Side-chain replacements in a nanobody against an archaeal transcriptional regulator

A phenylalanine on a helix, with a tyrosine and a tryptophan one turn to either side, marks the site on this target, a transcriptional regulator from Archaea. All structures and binding outcomes here come from computation, not experiment.

Target sequence: MSPKTNNEMVFFQLLADKYSRAIMARTSVKECSALQLSRELNIPSTTVYRKLKILEDAELIQTVKTLIDHAGNEEKYYRCIIREVTVKFKEDGFLVSVKKLDYKDKFVILWKRLSKPEG

Starting nanobody: QVQLQESGGGLVQAGGSLRLSCAASGNIASNNVMGWYRQAPGKERELVAGIISDGYAGYADSVKGRFTISRDNAKNTVYLQMNSLKPEDTAVYYCAVIDLSGPDWLNADIYWGQGTQVTVSS

Predicted structure:
């Protein structure tokens, strides 16, 4: 990954942002909608929607299901897909590497979902 | 696109053993889960065991210690060794393959076999 790209700058801004970190942490352990994140993390919902868009565009979270709420509106649920982020500082700048969920991580998550009846 | 052929079902007395096999063919992604579900009469289909290519496996609590899943990656074949069989293990057993390689892996379709009957008499 080349240092000093626009993607790298966005990534550092997300790491520095406490709301983005909280959203990533919560969605690493459960699938959450924007409204659940707003309520549970005490973040204004407009801010949550904006952070979710940036995080999804950066491929740090993913929409994993869409449900219809009691009012008939679509409600997207998100999950963090990052296992590890490593930042190294060298004499020629910063190097960021991102590891997404690997095959075994995906199996473990999927197993829990498939082992429980959903309907 | 993915075709599954099960074998090894049959009638066995309680305490006995059976070994199920399932060969997968067609366009199978390298990052997949192979596994077994079962469905008893009047019940919903339930997950029994699953395994990924490096051998990491999961089991339903009801079969842990009695069933062993394994796979032969070169043959795209999954096996279920069923020991200490009980009448409540009676079901149609279905081979299943799930593709984990795409971005939609949490919502990936499950490819199903035709099923093989396992009957455990008391």
């Amino acid at each position: 990954m080349s240092p000093k790209t626009n993607n790298e700058m966005v990534f550092f801004q997300l790491l520095a942002d406490k709301y983005s970190r909280a959203i990533m942490a919560r969605t690493s352990v459960k699938e959450c909608s924007a409204l659940q994140l707003s309520r549970e993390l005490n973040i204004p919902s407009t801010t949550v929607y904006r952070k979710l868009k940036i995080l999804e565009d950066a491929e740090l979270i993913q929409t994993v299901k869409t449900l219809i709420d009691h009012a008939g509106n679509e409600e997207k649920y998100y999950r963090c897909i990052i296992r590890e982020v490593t930042v190294k500082f060298k004499e020629d700048g910063f190097l960021v590497s991102v590891k997404k969920l690997d095959y075994k991580d995906k199996f473990v998550i999927l197993w829990k979902r498939l082992s429980k009846p959903e309907g | 696109q993915v075709q599954l052929q099960e074998s090894g079902g049959g009638l066995v007395q309680a305490g006995g053993s059976l070994r199920l096999s399932c060969a997968a063919s067609g366009n199978i992604a390298s990052n997949n889960v192979m596994g077994w579900y079962r469905q008893a009469p009047g019940k919903e289909r339930e997950l029994v065991a699953g395994i990924i290519s490096d051998g990491y496996a999961g089991y339903a609590d009801s079969v842990k210690g009695r069933f062993t899943i394994s796979r032969d990656n070169a043959k795209n074949t999954v096996y279920l060794q069923m020991n200490s069989l009980k009448p409540e293990d009676t079901a149609v057993y279905y081979c299943a393959v799930i593709d984990l390689s795409g971005p939609d892996w949490l919502n990936a379709d499950i490819y199903w076999g035709q099923g093989t009957q396992v009957t455990v008499s008391s």

Numbering is sequential along each chain. Replaced residues always belong to the binder, and the partners they touch belong to the target. Initially, the binder's CDR1 and CDR2 loops cover target Tyr103 and Phe107, while CDR3 reaches from that helix to the target strand around Val64.

Step 1. In CDR3, Leu100 goes to Met and Asp104 to Asn. The leucine lies against Tyr103, Lys106 and Phe107; the aspartate has no lasting partner. Predicted affinity increases, and the variant becomes the current lead. Met100 adds Leu110, while Asn104 meets Val64 and Lys65 and hydrogen-bonds to Thr66. Binder Trp105 gains hydrogen bonds to Gln62 and the Val64 backbone. Closer pairing with the strand probably outweighs the contacts lost at target Arg113.

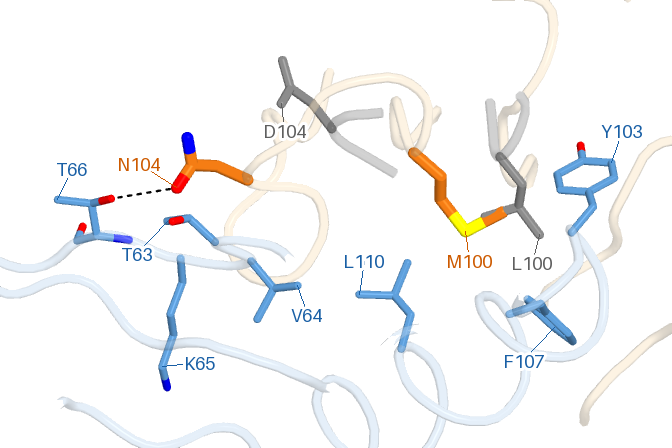
Leu100 to Met and Asp104 to Asn near target Val64, Thr66, Phe107 and Leu110, with old side chains gray, new ones orange and target residues blue. Only one of the repeated predictions is pictured each time, with dashes for its possible hydrogen bonds; some don't hold up in repeat predictions, and the text doesn't count them.

Step 2. Ser30 to Tyr alters a CDR1 residue that grazes Tyr103, and Ile52 to Thr a CDR2 residue resting on Tyr103, Lys104 and Phe107. The pair scores below the current lead. Tyr30 finds no stable partner and Thr52 loses Lys104, suggesting that a smaller, more polar side chain covers this patch less well.

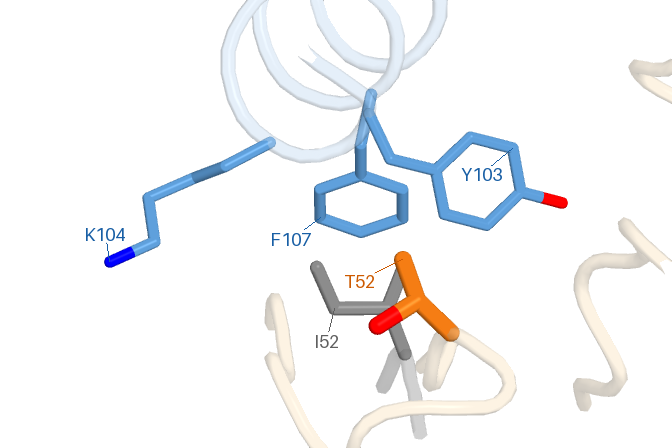
Ile52 to Thr, with target Tyr103, Lys104 and Phe107.

Step 3. Ser30, at the edge of Tyr103, changes to Arg. CDR3 Asn107, which touches Lys65 and hydrogen-bonds to the Thr66 backbone, changes to Asp. The prediction is essentially unchanged, and the current lead stays. Both new residues reproduce the old contacts, so the added charges appear to contribute little.

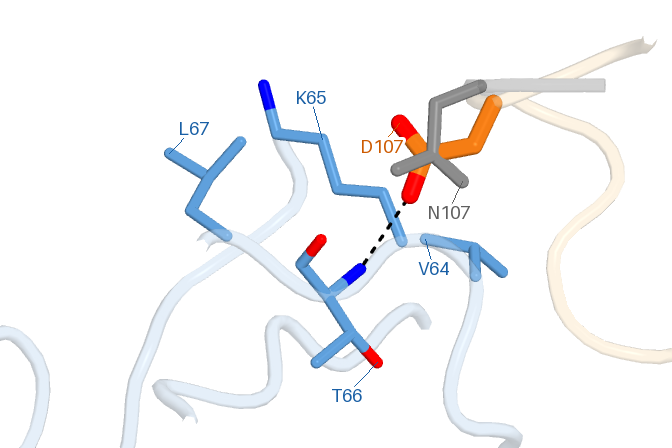
Asn107 to Asp, beside target Lys65 and Thr66.

Step 4. The peripheral Ser30 goes to Phe, and CDR3 Leu106 to Tyr. The leucine contacts Glu31, Val64 and Leu110 and pairs backbones with Val64. The variant scores about level and is not kept. Phe30 has no steady partner. Tyr106 hydrogen-bonds to Glu31 and reaches Arg79, Ile109 and Arg113, but binder Asn104 releases Lys65 and Thr66, so gains and losses may cancel.

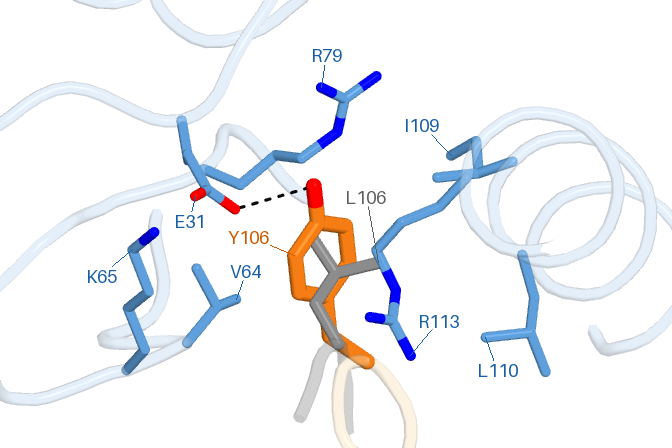
Leu106 to Tyr, among target Glu31, Val64, Arg79 and Arg113.

Step 5. Val33 to Tyr in CDR1 accompanies Ile52 to Asp; both original residues sit against Phe107. The variant comes out far behind in the prediction, with no reliable placement on the target. Crowding at position 33 or a buried charge at 52 could be responsible.

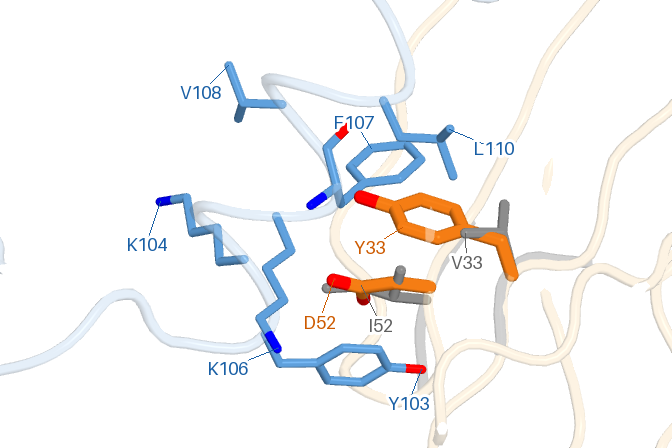
Val33 to Tyr and Ile52 to Asp, laid onto the earlier design's pose near target Tyr103 and Phe107.

Step 6. CDR2 Ser53 and CDR3 Pro103, which only brush Tyr103 and Thr63 respectively, both change to Gly. Predicted affinity decreases sharply. Gly53 still skims Tyr103, Gly103 has no steady contact, and binder Asn104 loses Lys65 and Thr66. Added flexibility may loosen the loop that holds the strand.

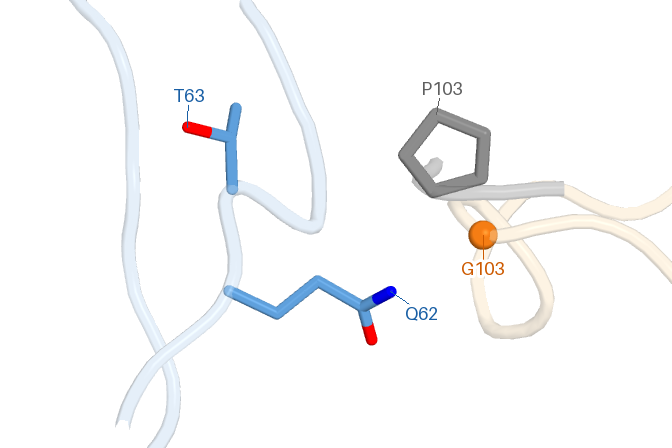
Pro103 to Gly, with target Gln62 and Thr63.

Step 7. CDR2 Gly58, just within reach of Phe107 and Trp111, goes to Phe, and Asn104, bonded to Thr66, to Arg. The result is far inferior by the score. No dependable pose emerges; the ring may crowd the helix, or the long arginine may fit the strand poorly.

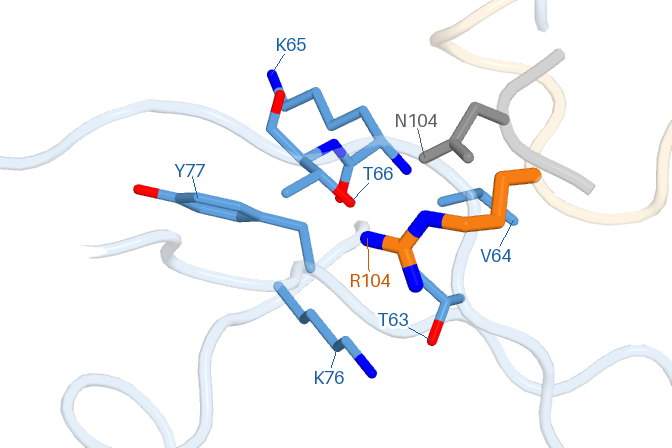
Asn104 to Arg, laid onto the earlier design's pose near target Val64, Lys65 and Thr66.

Step 8. The replacements are Ser53 to Thr, Gly58 to Trp and Pro103 to Gly, all at residues that touch the target only lightly. The variant scores far below the current lead, and its position on the target is uncertain. Bulk at 58 and a looser CDR3 are both plausible causes.

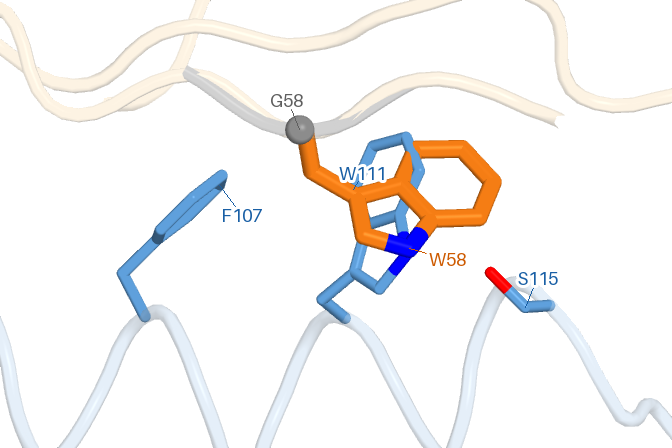
Gly58 to Trp, laid onto the earlier design's pose near target Phe107, Trp111 and Ser115.

Step 9. CDR1 Asn32, whose backbone hydrogen-bonds to Tyr103, changes to Arg, alongside Val33 to Phe and Gly58 to Tyr, both next to Phe107. Predicted affinity decreases greatly, and the complex cannot be modelled with confidence. Large rings at 33 or 58 may leave too little room for the target's own aromatic residues.

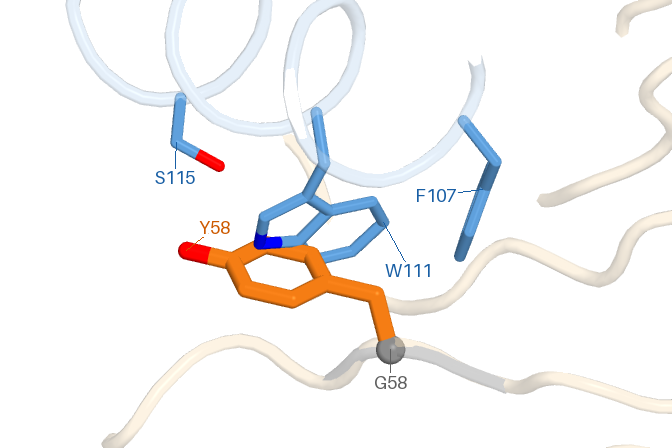
Gly58 to Tyr, laid onto the earlier design's pose beside target Phe107 and Trp111.

Step 10. Ile52, on the helix, goes to Leu; Pro103, near Thr63, to Gly; and Asn104, bonded to Thr66, to Leu. This combination comes out behind in the prediction. Leu52 keeps the same partners, and Gly103 skims the strand. Leu104 lies along Thr63, Val64 and Lys65 but lacks the asparagine's hydrogen bonds, a likely part of the cost.

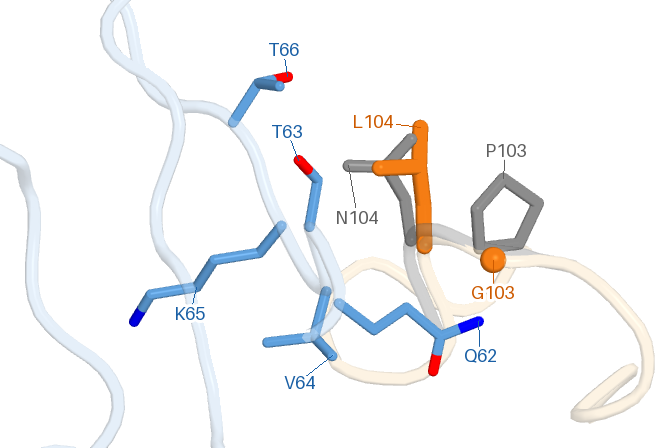
Asn104 to Leu and Pro103 to Gly, along target Gln62 to Thr66.

Step 11. Gly58, marginally touching Phe107 and Trp111, changes to Asn, and CDR3 Asp109, without a regular partner, to Pro. The variant is superior by the score and becomes the current lead. Asn58 settles against both rings, and binder Ile98 regains a starting contact with Leu110. A modest side chain seems to fill a gap at 58, although Pro109, still without contact, could help by stiffening the loop.

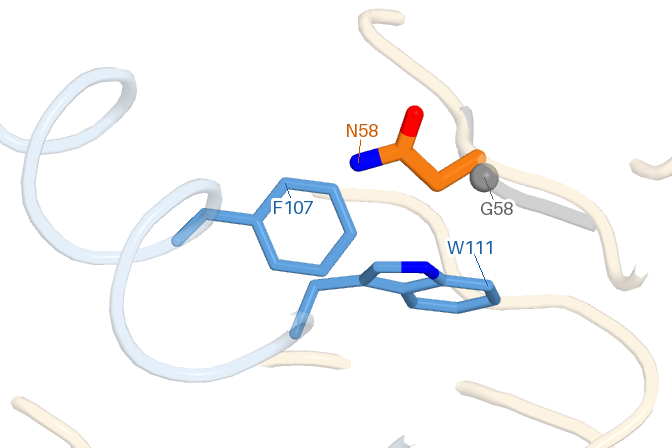
Gly58 to Asn, with target Phe107 and Trp111.

Step 12. Asn32 to Ile and Ser53 to Thr alter neighbors of target Tyr103, while Asn107 to Gln lengthens a residue that meets Lys65 and the Thr66 backbone. The variant comes out ahead in the prediction, and all three are carried forward. Gln107 additionally rests on Thr66, whereas Ile32 only grazes Tyr103 and Thr53 has no steady contact. Binder Asn31 gains a backbone hydrogen bond to Tyr103, and binder Asn104 bonds to the Lys65 backbone, so the benefit may be partly indirect.

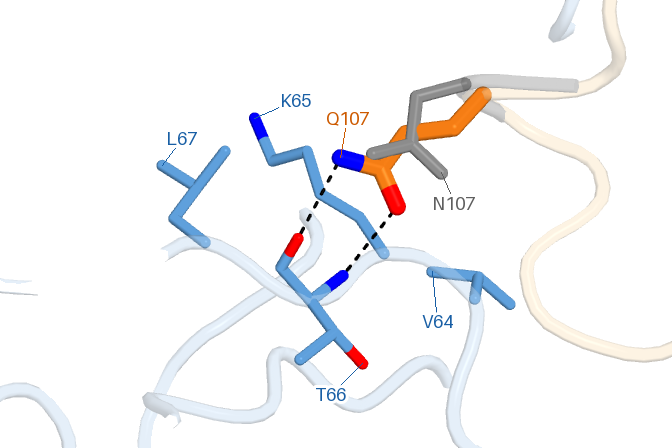
Asn107 to Gln, beside target Lys65, Thr66 and Leu67.

Step 13. Ile52 goes to Val, Asn104 to Asp and Trp105 to Leu. The first touches the helix, the second the strand, and the tryptophan bridges them, from Gln62 and Val64 to Lys106 and Ile109. The variant scores far below the current lead and has no trustworthy pose. Weakening both surfaces at once may be the reason.

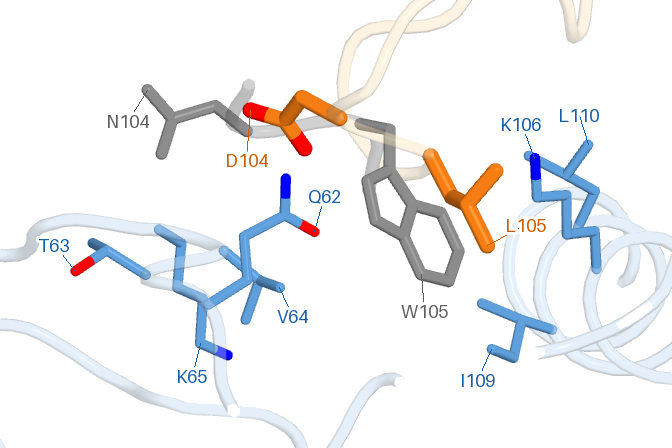
Trp105 to Leu and Asn104 to Asp, with target Gln62, Val64, Thr66 and Ile109.

Step 14. CDR2 Ala57, which skims Phe107, changes to Asn. Leu106 to Phe and Gln107 to Arg alter residues lying along target Val64 to Thr66. Predicted affinity decreases steeply. Asn57 remains peripheral, and Phe106 trades Val64 and Leu110 for Ile109 and Arg113. Arg107 forms a salt bridge with Glu31 but sits near the positive Lys65 and Arg113. Repulsion and lost strand contacts probably outweigh the bridge.

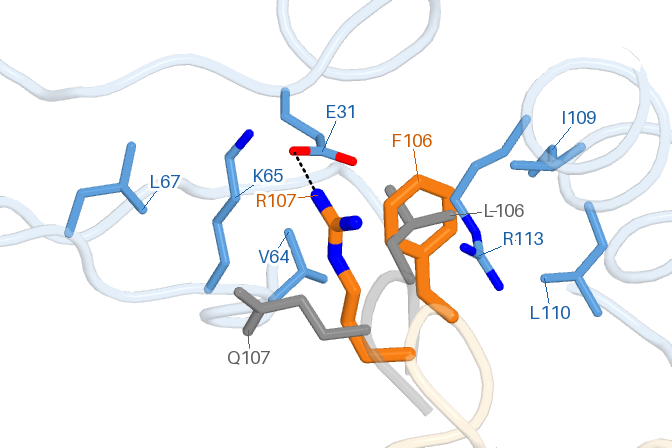
Leu106 to Phe and Gln107 to Arg, among target Glu31, Lys65 and Arg113.

Step 15. Asn31, bonded to Tyr103, goes to Asp; the bridging Trp105 to Leu; and Gln107, on Lys65 and Thr66, back to Asn. By the score, the variant is much inferior. The pose shifts, Asp31 loses the hydrogen bond, and Asn107 disengages. Leu105 keeps Lys106 and Ile109 but not Gln62 or Val64, suggesting that leucine cannot span helix and strand.

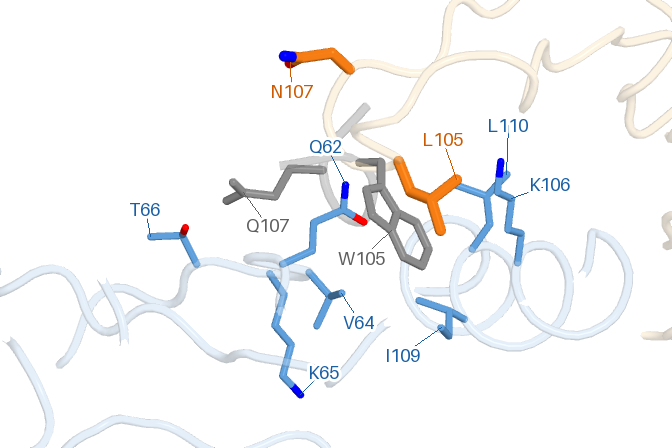
Trp105 to Leu and Gln107 to Asn, with target Gln62, Val64, Thr66 and Lys106.

Step 16. CDR2 receives Ile52 to Glu, Tyr56 to Asp and Asn58 to Ile. All three original residues touch Phe107, and the tyrosine also covers Lys104 and Val108. The variant falls far behind in the prediction. Glu52 retains only glancing contacts, Asp56 has no steady ones, and Ile58 leaves Trp111 for the tyrosine's former partners. Acidic groups seem poor substitutes on this largely nonpolar face, despite the nearby lysine.

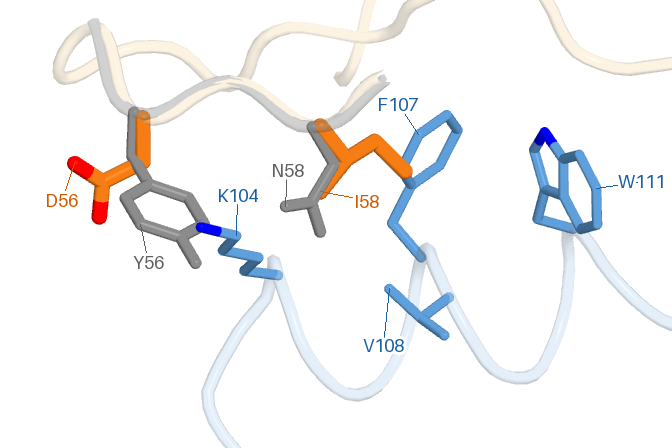
Asn58 to Ile and Tyr56 to Asp near target Lys104, Phe107, Val108 and Trp111, with the old binder laid onto the new pose.

Step 17. Asn31, on Tyr103, changes to Leu, and Ile52, on Tyr103, Lys104 and Phe107, to Phe. The pair scores below the current lead. Leu31 disengages and Phe52 loses Phe107. Binder Asp54 gains a salt bridge with Lys104, apparently too little to offset poorer coverage of the rings.

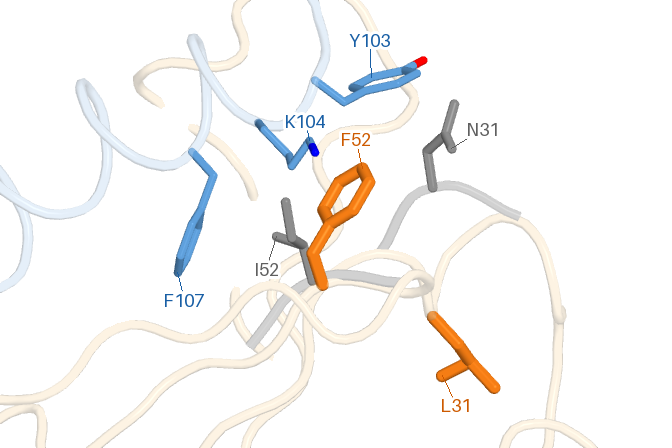
Ile52 to Phe and Asn31 to Leu, with target Tyr103, Lys104 and Phe107.

The best design is that of step 12, which also carries the replacements of steps 1 and 11. It scores far above the start, and its interface is predicted with confidence.

Final sequence: QVQLQESGGGLVQAGGSLRLSCAASGNIASNIVMGWYRQAPGKERELVAGIITDGYANYADSVKGRFTISRDNAKNTVYLQMNSLKPEDTAVYYCAVIDMSGPNWLQAPIYWGQGTQVTVSS

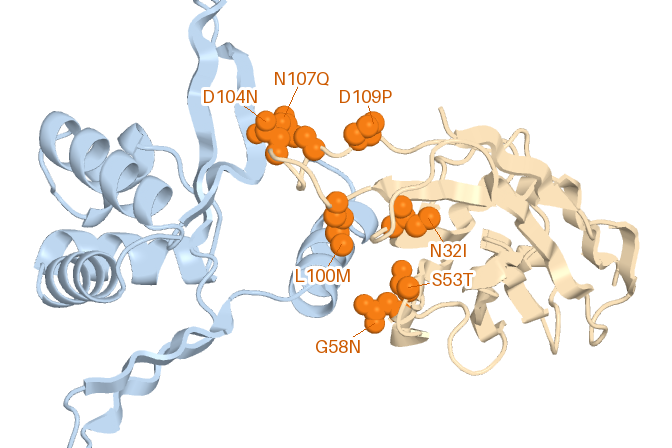
The final complex, with the target pale blue, the binder pale orange and side chains that differ from the start as orange spheres.

The predictions favor a binder that holds helix and strand together. On the helix, target Phe107 and its neighbors are best covered by the binder's nonpolar Val33, Leu47, Ile52, Ile98 and Met100, with the Tyr56 ring and compact amides at 31 and 58. Along the strand, the preferred CDR3 offers neutral hydrogen-bonding amides at 104 and 107, a bridging Trp105, and Leu106 paired with the Val64 backbone, perhaps braced by binder Pro103.

The predictions disfavor variants with aromatic residues at binder positions 33 or 58, any tested substitute for Ile52, Asp at 56, Gly at 103, Leu at 105, or Arg at 104 or 107. Because replacements always come in groups, each single-position preference remains an inference.